Student: The target is the ATP synthase epsilon chain from Alphaproteobacteria: MRLRITDPTAIMVDREVAAIRAEDATGSFGILNGHADFLTALDISVVSWRDMDGRAGYCAVRNGILTVSGGNDVSIATREAHVGDDLDELETVVLRGYRERGDAERSGRTAATRLRMRAIRRMVEALQGVPAEIGL

The starting design is a 92-residue minibinder: MDAKELVKKIGGISREVDDSNFEEGIRKLVKAIKEKYEGNITVNRLEALVDESGEMIVIQYFDNVTIINYKGVFYVVPSEKADEFIEKLKSQ

How does it sit?

Tutor: The binder's second helix and part of its sheet lie against the target helix running from Leu115 to Gln128. Binder strands 2 and 3 also meet the target's strands, with backbone hydrogen bonds to its Ser69, Ser75 and Arg79. All structures and binding changes here are computed, not measured. Each mutant is compared with the reference, the best design so far.

Student: Is this binder improved by Phe22Arg?

Tutor: It appears not; predicted binding worsens. In helix 2, the ring lies against the target's Leu115, Arg118, Ala119 and Arg122. Arginine keeps only the Ala119 packing and brings a positive charge near Arg118, so lost packing and repulsion probably both contribute.

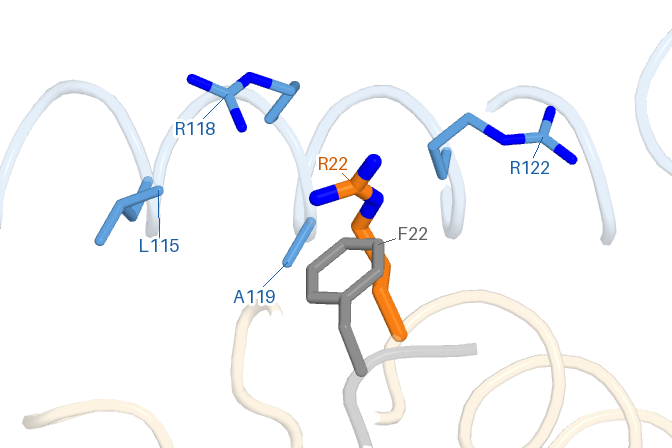
Phe22Arg beside target Leu115, Arg118, Ala119 and Arg122, with the old side chain gray, the new one orange and target residues blue. Dashes in these pictures mark polar contacts in a single prediction; the text follows the consensus of the predictions, so the two can differ.

Student: Does Leu46Val make it stick better?

Tutor: No, predicted binding stays roughly where it was. Both residues in strand 2 touch the target's Thr67 and make a backbone hydrogen bond to its Ser69, which apparently needs no extra length.

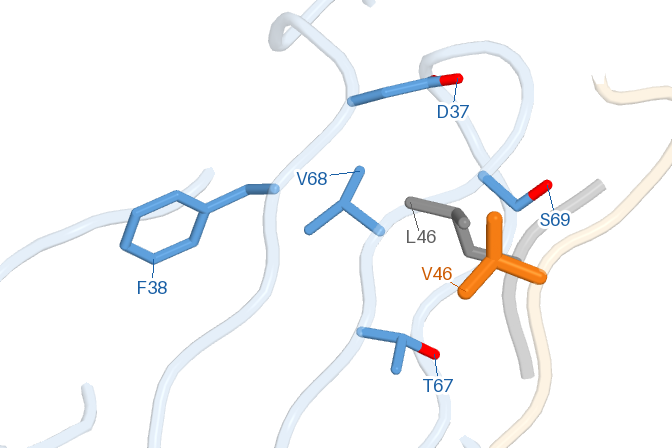
Leu46Val with target Asp37, Phe38, Thr67, Val68 and Ser69.

Student: What is your estimate for Asp18Asn with Gly54Asp?

Tutor: Much weaker binding, by this prediction. Loop position 18 only grazes the target's Leu115 either way. Asp54, in strand 3, keeps the backbone bond to target Arg79 and adds a salt bridge, but binder strand 2 loses contacts with target Arg4, Thr6 and Ser75. Replacing a flexible glycine may strain the sheet, though the two changes cannot be separated.

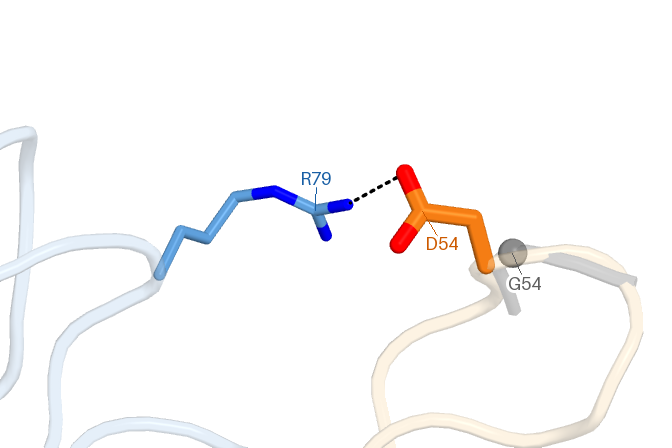
Gly54Asp near target Arg79, with the old binder laid onto the new pose.

Student: Does Tyr70Gln weaken or strengthen binding?

Tutor: It is predicted to weaken it. Either residue in strand 4 hardly reaches the target's Arg116, and binder Glu55 even gains a salt bridge to that arginine. The contacts don't explain the loss.

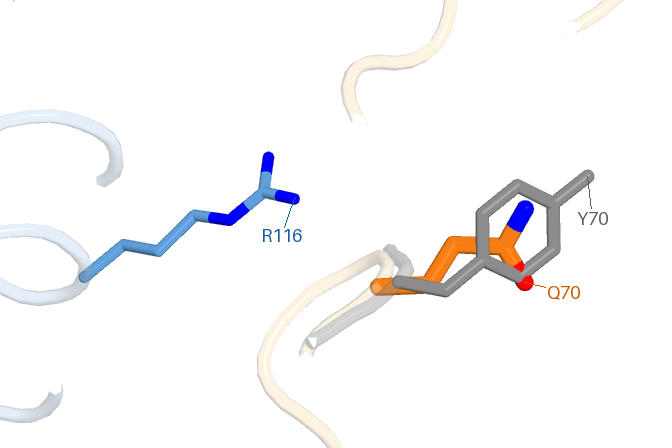
Tyr70Gln near target Arg116.

Student: With Arg45Asn, does the binder hold on any differently?

Tutor: Not really; the predicted hold is about the same. This strand 2 change removes a like charge near the target's Arg4 and adds a hydrogen bond to its Ser69. Both sound helpful, but neither seems to count for much.

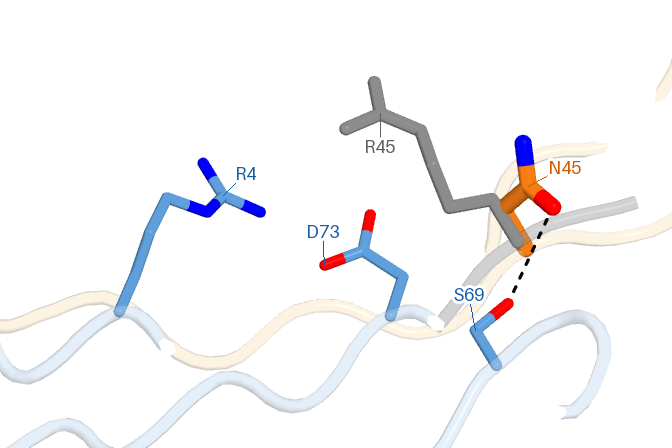
Arg45Asn with target Arg4, Ser69 and Asp73.

Student: Is Ile33Trp an improvement?

Tutor: It appears not; computed binding falls sharply. Both residues in helix 2 rest on the target's Leu127, and binder Glu55 loses its bridge to target Arg79. The contacts hardly explain so large a drop; tryptophan may be too bulky for the binder's own packing.

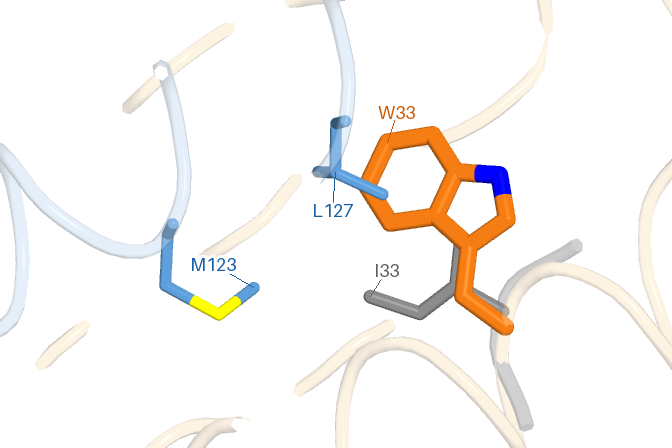
Ile33Trp with target Met123 and Leu127.

Student: Would Asp19Phe help it stick?

Tutor: No, it makes predicted binding worse. This loop residue still touches the target's Leu115 but gives up the salt bridge to Arg118, and binder Phe22 loses its own Leu115 contact. An acid seems better suited beside this arginine-rich helix.

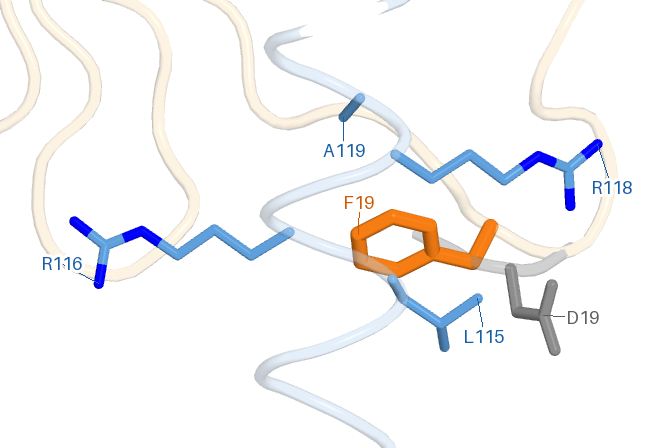
Asp19Phe with target Leu115, Arg116, Arg118 and Ala119.

Student: Do Met56Ile and Phe62Tyr together strengthen, weaken or preserve binding?

Tutor: They strengthen it, by this prediction, and both enter the reference. In strand 3, Ile56 keeps the packing on target Ile65 and Ala77 and the backbone bond to Arg116, trading Thr78 and Arg79 for Gly64. In a loop, Tyr62 meets target Leu127 as phenylalanine did. A branched side chain may steady the strand, but neither change can be credited alone.

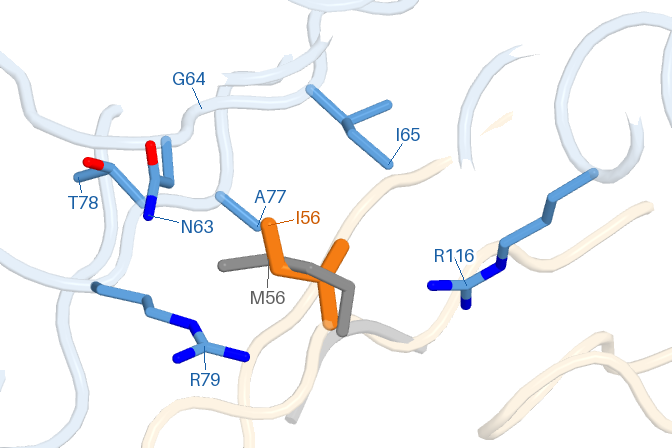
Met56Ile with target Asn63, Gly64, Ile65, Ala77, Thr78, Arg79 and Arg116.

Student: Which way does Arg15Gln move binding?

Tutor: It strengthens predicted binding and joins the reference. Neither residue in strand 1 has a lasting target contact. Elsewhere, binder Lys34 gains a hydrogen bond to the backbone of target Ala126 and packing on Leu127, while binder Asn40 meets target Gln128. The effect looks indirect, perhaps a small shift in fit or less positive charge facing a basic helix.

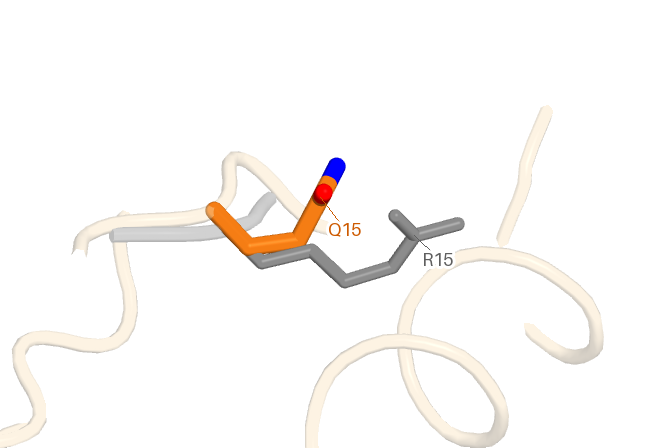
Arg15Gln, with no target residue close enough to be drawn.

Student: If we swap in Asp19Glu, does the hold change?

Tutor: Not really; it is modelled as much the same, so Asp19 stays. In this reference, the aspartate touches target Leu115 without bridging to Arg118. Glutamate keeps that contact and restores the bridge, so the bridge itself seems worth little, although both acids fare better than phenylalanine.

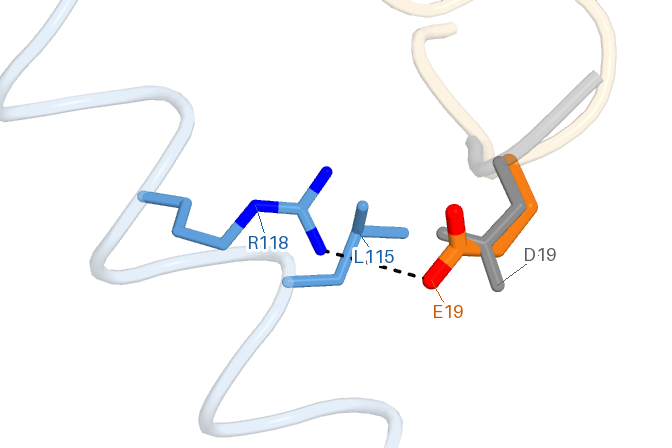
Asp19Glu with target Leu115 and Arg118.

Student: Is the binder improved by Tyr70Lys?

Tutor: It appears not; predicted binding worsens. Lysine, like tyrosine, only brushes the target's Arg116, yet binder Asn40 and Ile41 lose contacts with target Gln128. Since neutral glutamine also does worse here, charge is unlikely to be the whole story. The ring may support the binder's fold.

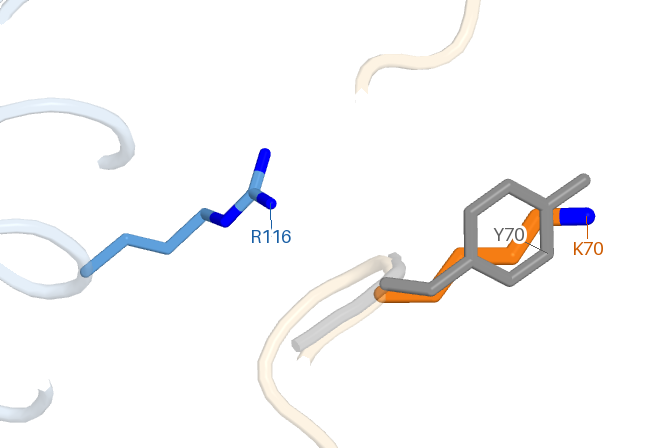
Tyr70Lys near target Arg116.

Student: Does Phe22Ser with Asn40Thr make it stick better?

Tutor: No, predicted binding is far worse. Ser22 abandons all the ring's packing on the target helix. Loop residue Thr40 lets go of target Gln128, and binder Ile41 loses its backbone bonds to target Leu127 and Gln128. Phe22Arg suggests that losing the ring is costly, but each change's share is unknown.

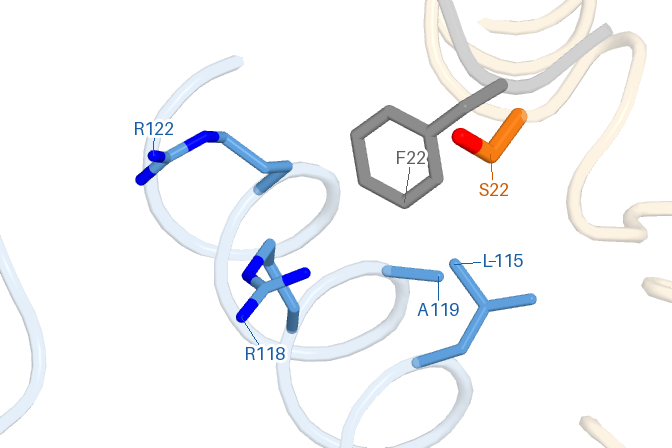
Phe22Ser with target Leu115, Arg118, Ala119 and Arg122.

Student: And your estimate for Glu47Ala?

Tutor: It weakens binding, by this prediction. The strand 2 glutamate forms a salt bridge with the target's Arg4, whereas alanine merely skims its Thr67. Contacts with target Leu127 and Gln128 also slip, so this charge pair may help hold the whole binder in position.

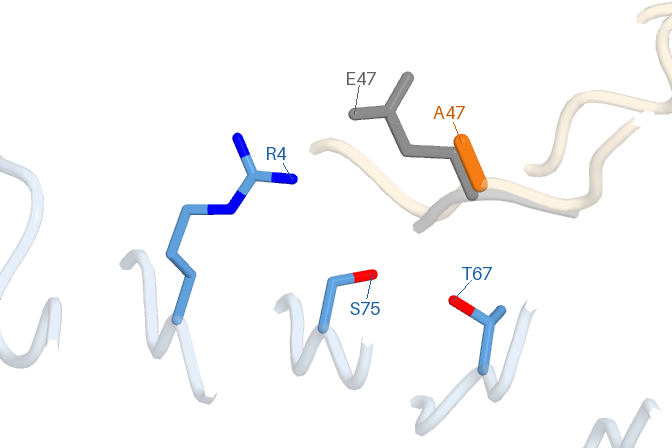
Glu47Ala with target Arg4, Thr67 and Ser75.

Student: Does Ala48Asp weaken or strengthen binding?

Tutor: It weakens predicted binding greatly, and the mutant cannot be placed on the target with confidence. In strand 2, alanine sits against target Ile65 and makes a backbone bond to Ser75. Aspartate would probably force a charge into a tight, nonpolar spot, though its actual contacts are uncertain.

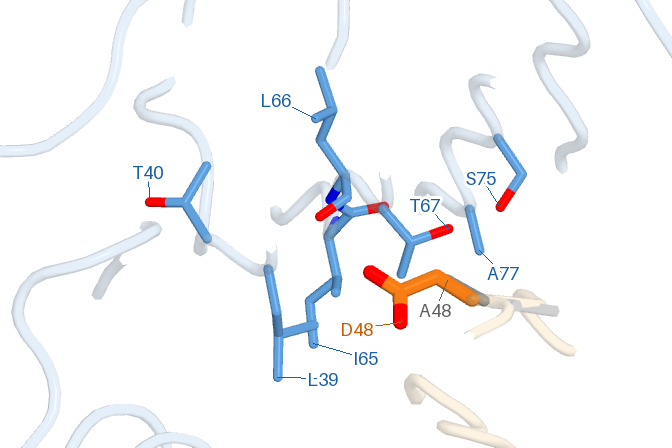
Ala48Asp laid onto the earlier design's pose, with target Leu39, Thr40, Ile65, Leu66, Thr67, Ser75 and Ala77.

Student: With Asp19Phe and Val50Gln, is the hold any different?

Tutor: Yes, it is predicted to lose much of its hold. Phe19 extends from target Leu115 to Arg116 and Ala119, while binder Phe22 again loses Leu115. In strand 2, valine packs against target Thr6, Asp7 and Pro8; glutamine keeps the latter two, reaches Ala77 and hydrogen-bonds to the backbone of Thr6 and Thr78. These added contacts bring no rescue. Asp19Phe is already unfavorable alone in an earlier reference, so Gln50's part is unclear.

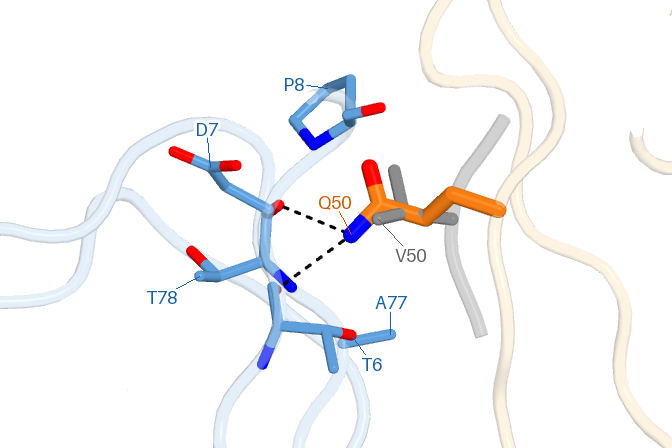
Val50Gln with target Thr6, Asp7, Pro8, Ala77 and Thr78.

Student: Do Leu29Phe and Asp51Ser improve the binder?

Tutor: It appears not; computed binding worsens. Position 29 in helix 2 still meets the target's Met123, and position 51 in strand 2 still only grazes its Pro8. However, binder Ile33, Lys34 and Asn40 lose contacts with the end of the target helix. The larger ring may nudge helix 2 aside, though the serine could also contribute.

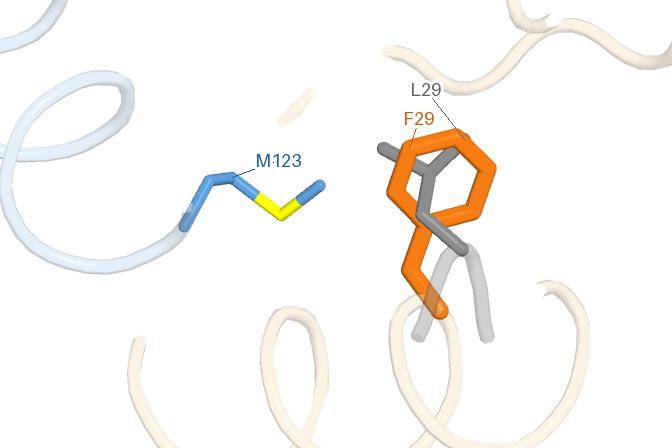
Leu29Phe beside target Met123.

Student: Does Gln60Met make it stick better?

Tutor: Yes, predicted binding improves, and this becomes the reference. In strand 3, glutamine lies against the target's Ile120 and Val124. Methionine meets Ile120 and Met123, and binder Val58 gains packing on target Leu39. A flexible, nonpolar side chain plausibly suits this greasy face better than an amide.

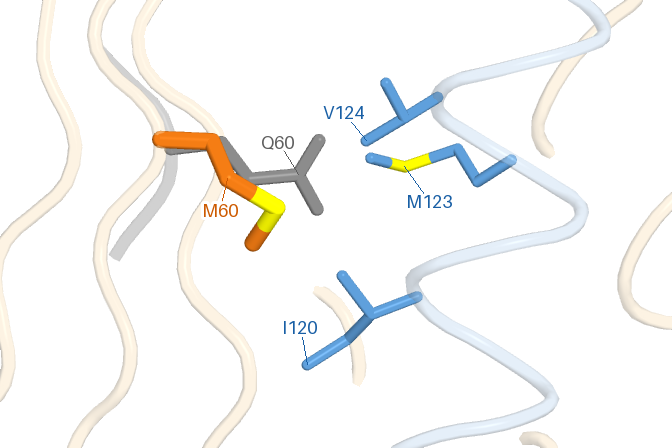
Gln60Met with target Ile120, Met123 and Val124.

Student: Which design is best overall?

Tutor: The one carrying Arg15Gln, Met56Ile, Gln60Met and Phe62Tyr. It has a confidently modelled interface and is predicted to bind far better than the start.

Its sequence is: MDAKELVKKIGGISQEVDDSNFEEGIRKLVKAIKEKYEGNITVNRLEALVDESGEIIVIMYYDNVTIINYKGVFYVVPSEKADEFIEKLKSQ

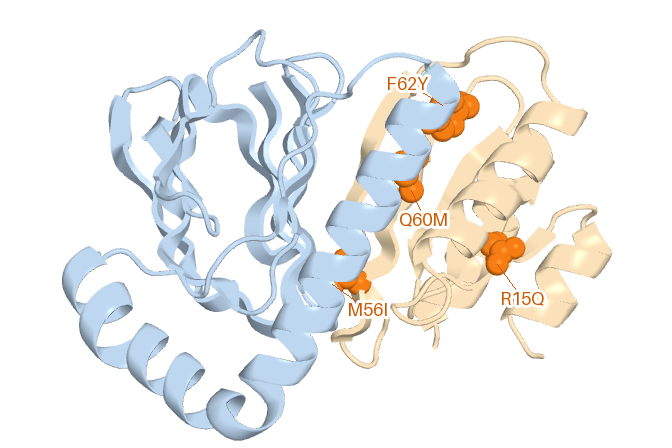
The final complex, with the target pale blue, the binder pale orange and side chains that differ from the start as orange spheres.

Student: What does this target want from a binder?

Tutor: The predictions favor a close, nonpolar fit along its helix. That means the binder's Phe22 ring across target Leu115 to Arg122, methionine at binder position 60 against target Ile120 and Met123, and moderately sized side chains such as binder Leu29 and Ile33 toward the helix's end.

Along the target's strands, they favor preserved backbone hydrogen bonds, a small Ala48 on the binder, and binder Glu47 paired with target Arg4. Binder Ile56 and Tyr62 are favored as a pair. At the margins, the binder does best with Gln15, Tyr70 and an acid at 19, while positions 45 and 46 tolerate the changes tried.

They argue against arginine at binder position 22, tryptophan at 33 and aspartate at 48, and suggest caution with Gly54 and Val50. An extra salt bridge or hydrogen bond is not by itself a sign of better predicted binding.